# Changing a helical minibinder against 30S ribosomal protein S23

The binder covers a helical surface of 30S ribosomal protein S23, where exposed aromatic and aliphatic side chains lie among charged and polar ones. Every structure and outcome here is a computed prediction, and none comes from a binding experiment.

Target sequence: MRRKHHDLRLWQESMILVREIYEATEKFPRDEVYSLTNQMRRAAISVPSNIAEGAGRMGPKEFLQFLSIARGSLSELDTQIILAKDLGYLNDTRNIQNRIERIFSLFGGLMNSLKGKVAN

Starting binder, 71 residues: MSEEDLEKLEKAMKASVKMAEIWGGPEEEQEALKKAFKKAAEAFDEGDEEEEEEAIEKFFEAFDELVEALQ

A model of the two together, with the target as the first chain:
Amino acid sequence: MRRKHHDLRLWQESMILVREIYEATEKFPRDEVYSLTNQMRRAAISVPSNIAEGAGRMGPKEFLQFLSIARGSLSELDTQIILAKDLGYLNDTRNIQNRIERIFSLFGGLMNSLKGKVAN
Amino acid sequence: MSEEDLEKLEKAMKASVKMAEIWGGPEEEQEALKKAFKKAAEAFDEGDEEEEEEAIEKFFEAFDELVEALQ
């Protein structure tokens, strides 16, 4: 099914993002940015975790609620990447930012499709 | 990776296994993913860095095979 492929692609990209964030934050200074490292990793994990929680529910309305939470975590992470770059902890963020843009696009497509199922 | 990082990664891997069950991928690929996750969890508990890296690689290999089988 096409919706199955869209959900799977969203999931795949979100898992790759988790790995990329863990690798990117590995070199952050411990004393000065410990909270930023933890916040970025928590936000990254929250994306696939909420997708999985929502997908396990019985209806599209609950799935939409979890997808909204997951997308919020992605937005938080996006901002934290900009901050980390401004602080000089990240140099080239193009790959990660391109992946985040792709994940946002996948959220939009899936959520828009699910809203059609919830309406009437 | 640190111990804290491994715990968080393990949670994401567990979520991947859950998603595979929900989407109903082929049984063989689902079992391979579950086995790869269990081996990763064991490696993370033992703290052997080489086994940890190998288990992570095997998990993502199983994940990629499952994704391909679902297409």

The binder docks with its first and third helices, spanning the target from L8 and W11 at one end to Y22 and R41 at the other. Each candidate is compared with the parent, meaning the best design so far.

## 1. F60Y

Binder F60, in helix 3, rests against target R19. With tyrosine here, the candidate ranks higher and becomes the parent.

Y60 keeps that contact, packs against target M15 and hydrogen bonds to the M15 backbone. The hydroxyl probably adds an anchor without sacrificing the ring's packing.

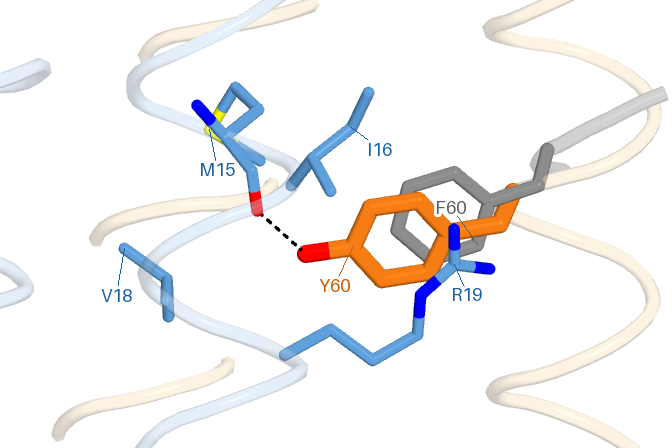
F60Y beside target M15, I16, V18 and R19, with the old side chain gray, the new one orange and target residues blue. Throughout, dashed lines are the polar contacts of just the one model drawn; only those that persist from model to model count as bonds in the text.

## 2. M19T

In helix 1, binder M19 nestles among target W11, I51, A52 and A55. Predicted binding is reduced with threonine, so M19 stays.

The candidate cannot be placed reliably, leaving its contacts unknown. A short, polar, branched side chain plausibly fails to fill the space that methionine reaches, and it is also less suited to a helix.

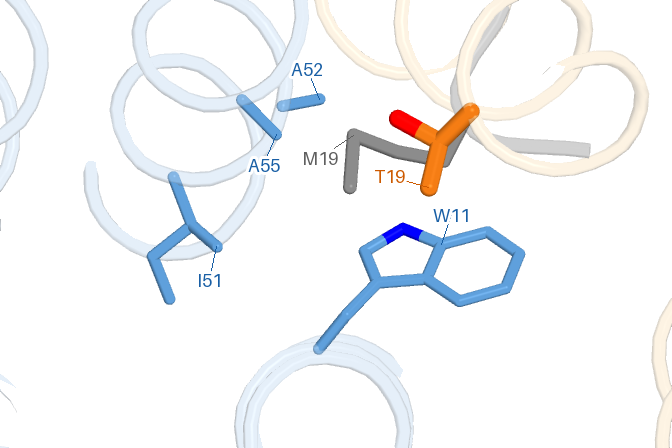
M19T with target W11, I51, A52 and A55.

## 3. S2N + W23L

Binder S2, in the opening loop, has no lasting target contact, while W23 in helix 1 lies against target D7, L8 and W11. Together the changes are predicted to strengthen binding, and both carry forward.

N2 only grazes target N38 and R42, and L23 sits against target K4, L8 and W11. Binder M19 also picks up target D7, and binder F59 meets target M15. Leucine may let the helix settle more snugly, but neither change is tested alone, so the credit stays with the pair.

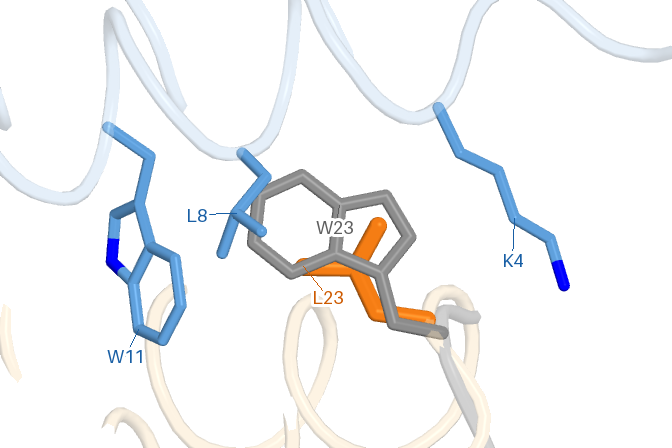
W23L near target K4, L8 and W11, with the old binder overlaid on the new pose.

## 4. L23R

The parent's L23 touches target K4, L8 and W11. Arginine ranks lower and is dropped.

R23 forms a salt bridge with target D7 and still reaches L8, but leaves K4 and W11, while binder M19 loses its contact with D7. The new charge pair apparently does not repay the lost nonpolar packing.

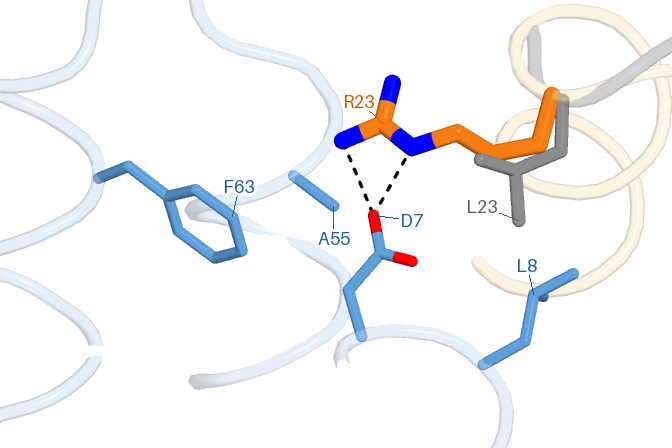
L23R with target D7, L8, A55 and F63, the old binder superimposed on the new pose.

## 5. D64N

Binder D64, in helix 3, makes a salt bridge with target R19. Swapping in the neutral amide leaves predicted binding essentially unchanged, and the parent stays.

N64 has no steady partner, while a salt bridge appears between binder D5 and target R41. Either the original bridge contributes little or the new one offsets its loss.

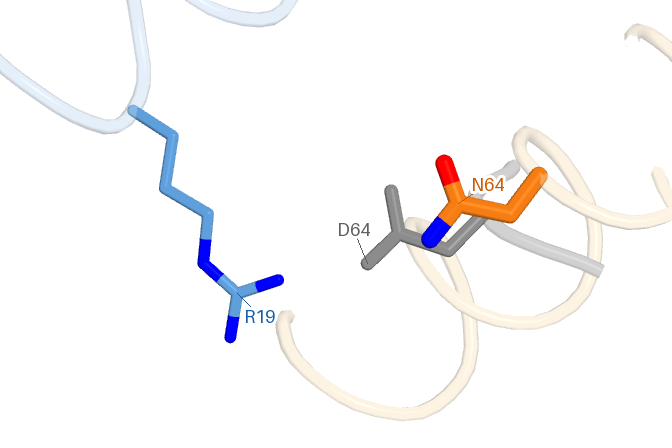
D64N next to target R19.

## 6. K8N

In helix 1, binder K8 just brushes target I45 and S49. Predicted affinity increases with asparagine, making this the new parent.

N8 packs against target I45, and binder D5 gains packing with target Y22 and a salt bridge with R41. Elsewhere, binder L23, F59 and D64 lose target K4, M15 and R19, respectively. A shorter, uncharged side chain may help this end of the helix approach the target's arginine-rich patch.

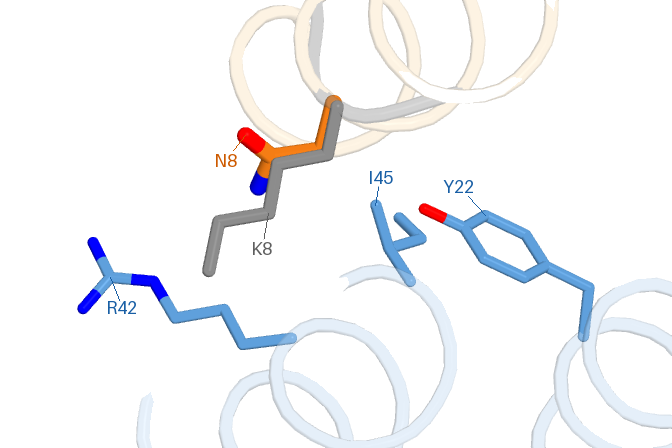
K8N with target Y22, R42 and I45, the old binder overlaid on the new pose.

## 7. F63W

Binder F63, in helix 3, lies across target W11, Q12 and M15. The tryptophan candidate ranks far lower, so phenylalanine remains.

W63 keeps those neighbors and adds target I16, and binder L23 regains target K4. These contacts do not explain the drop, though the larger ring may strain an already close fit.

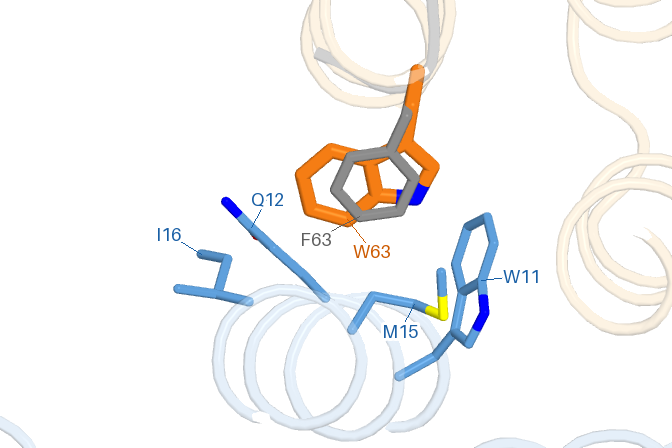
F63W among target W11, Q12, M15 and I16.

## 8. E4Y

Early in helix 1, binder E4 hydrogen bonds to target N38 and forms a salt bridge with R42. Tyrosine is predicted to weaken binding and is not kept.

Y4 merely leans on target R42. Binder D5 also loses its packing with target Y22, although binder L23 gains a backbone hydrogen bond to target K4. The likely cost is the carboxylate, which suits both an amide and an arginine.

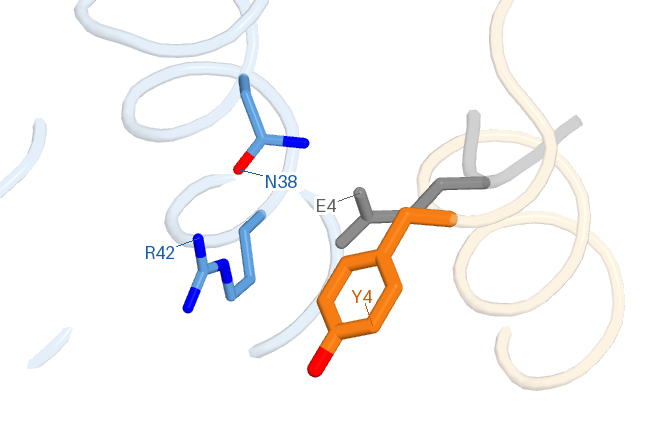
E4Y facing target N38 and R42.

## 9. D5S

Binder D5, in helix 1, has packing and a backbone hydrogen bond with target Y22, plus the salt bridge to R41. Predicted binding is improved by serine, which joins the parent.

S5 preserves the Y22 interactions and hydrogen bonds to target N38 and R41. Binder N2 now touches target V33 and hydrogen bonds to N38, while binder A12 meets target I45. The small hydroxyl side chain seems to allow a closer polar network that outweighs the salt bridge.

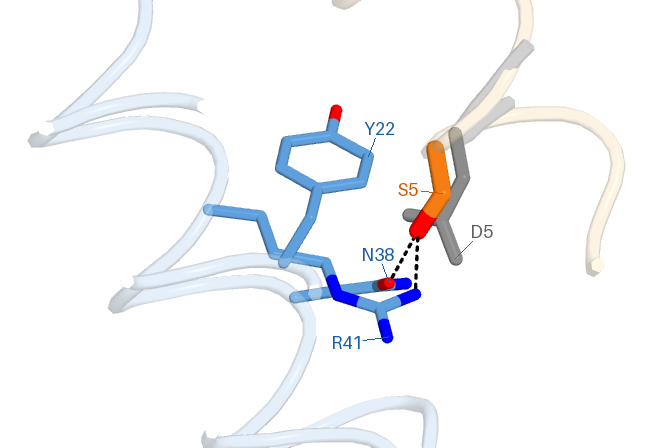
D5S with target Y22, N38 and R41.

## 10. L23Y

At this point binder L23 contacts target L8 and W11. With tyrosine, predicted affinity decreases sharply, and leucine is retained.

Y23 touches target K4, D7 and L8 and hydrogen bonds to D7, but no longer meets W11. Binder M19 loses target D7 and A55, and binder L66 loses target W11. As with arginine, a larger side chain with a polar tip appears to engage D7 at the expense of the surrounding hydrophobic fit.

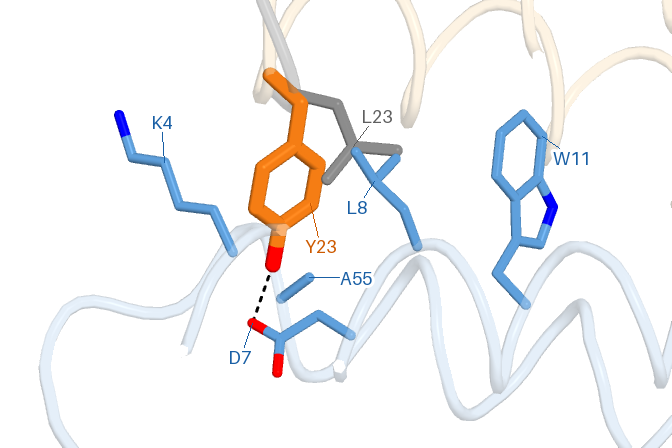
L23Y amid target K4, D7, L8, W11 and A55.

## 11. E46N

Binder E46 sits in helix 2 without a steady target partner. The candidate ranks about level with the parent and is not adopted.

N46 does not engage the target either, which probably explains the result. Elsewhere, binder L23 gains a backbone hydrogen bond to target K4, and binder M19 loses target D7.

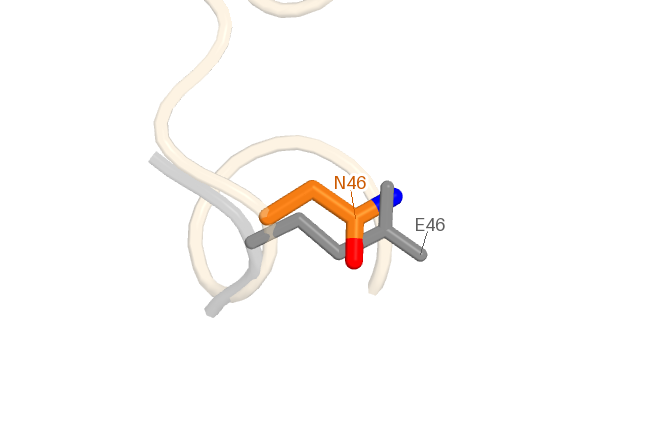
E46N, with no target residue near enough to draw.

## 12. S16A

Binder S16, in helix 1, touches target W11. Alanine makes no real difference to predicted binding, so serine stays.

A16 contacts target W11 and M15, while binder S5 loses its packing with target Y22. The position seems to accept either small side chain, with no need for the hydroxyl.

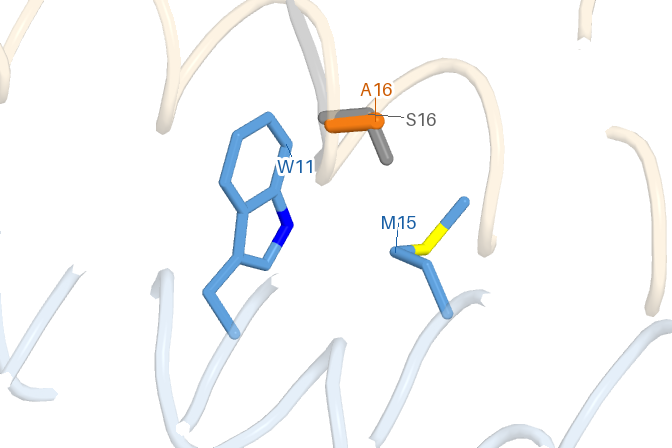
S16A beside target W11 and M15.

## 13. K39E

Binder K39, in helix 2, makes no persistent contact with the target. Reversing its charge leaves predicted affinity about the same, and the parent stands.

E39 also finds no partner, suggesting that this charge is too remote to matter.

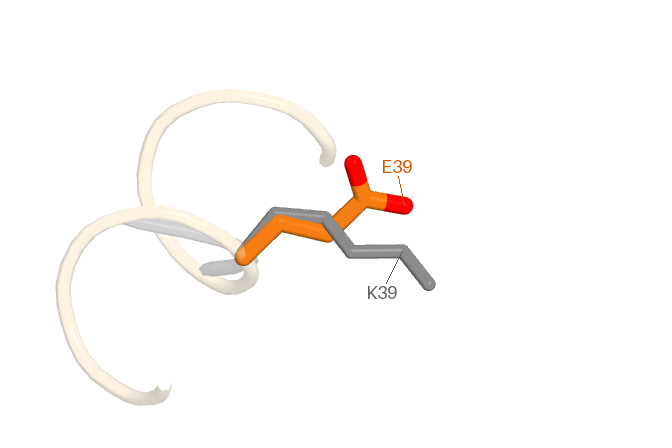
K39E, with no target residue within drawing range.

## 14. K38E

The neighboring binder residue, K38, also lies off the interface. Glutamate ranks roughly the same and is not carried forward.

E38 remains clear of the target. Binder F59 regains contact with target M15, apparently with little consequence.

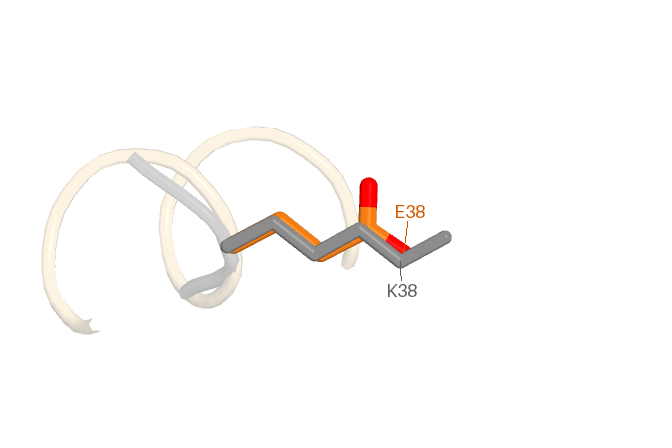
K38E, with the target too distant to appear.

## 15. S16A + E46N

This candidate changes binder S16, which touches target W11, along with binder E46, which has no regular partner. Predicted binding is effectively unchanged, so the parent is kept.

A16 again meets target W11 and M15, and N46 stays unengaged. Changes that are neutral separately show no sign of cooperating here.

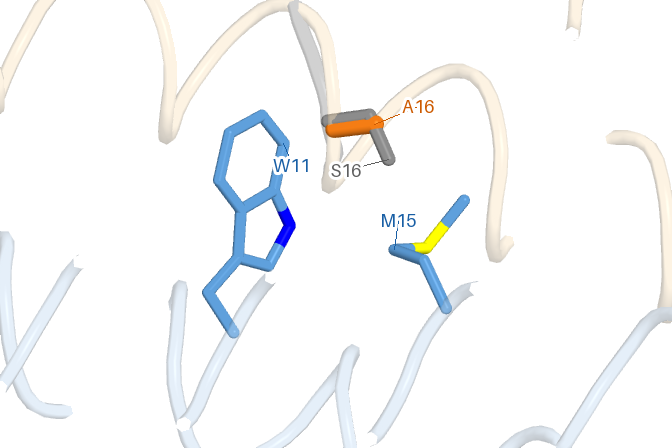
S16A from the paired changes, with target W11 and M15.

## 16. A15W + V67H

Binder A15, in helix 1, lightly touches target S49 and A52, while binder V67, in helix 3, rests on target L8 and Q12. The pair is predicted to weaken binding greatly and is discarded.

W15 presses against target S49, A52 and E53. H67 touches and hydrogen bonds to target Q12 but leaves L8. Binder D64 recovers its bridge to target R19, yet binder N2 loses its hydrogen bond to target N38, K18 its bridge to target E53, and L66 its packing with target W11. Tryptophan may wedge the helices apart, or histidine may spoil a nonpolar contact, and this candidate cannot separate those effects.

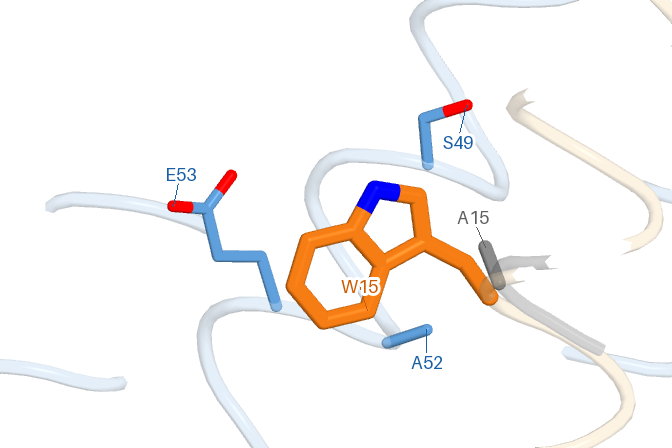
A15W against target S49, A52 and E53.

## The resulting design

The best design is candidate 9, carrying S2N + D5S + K8N + W23L + F60Y. It ranks far higher than the start, and its interface is predicted with confidence.

Final sequence: MNEESLENLEKAMKASVKMAEILGGPEEEQEALKKAFKKAAEAFDEGDEEEEEEAIEKFYEAFDELVEALQ

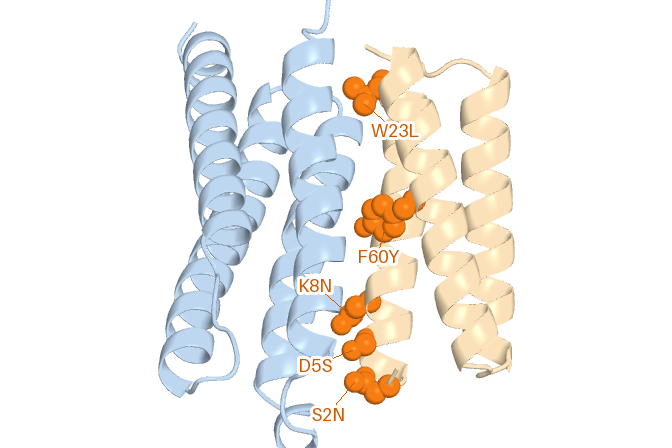
The final complex, with the target pale blue, the binder pale orange and side chains that differ from the start as orange spheres.

## What this target wants from a binder

Around target L8, W11 and M15, the predictions favor hydrophobic side chains of the appropriate size: a long, flexible M19, a compact L23 and phenylalanine at binder position 63. Binder L66, V67 and L70 complete this patch, and position 16 accepts serine or alanine. Binder position 60 benefits from tyrosine, which both packs and hydrogen bonds to the target backbone.

Near target N38, R41 and R42, the predictions favor an acidic E4 alongside small, neutral, polar S5 and N8 on the binder. Binder N2 joins this network, although its own contribution is untested. The helix 2 changes and the removal of binder D64's charge make little predicted difference.

The changes to avoid, on these predictions, are threonine at binder position 19, arginine or tyrosine at 23, tryptophan at 63, tyrosine at 4, and A15W + V67H. An added contact is a poor guide by itself, so check what the neighboring residues give up to accommodate it.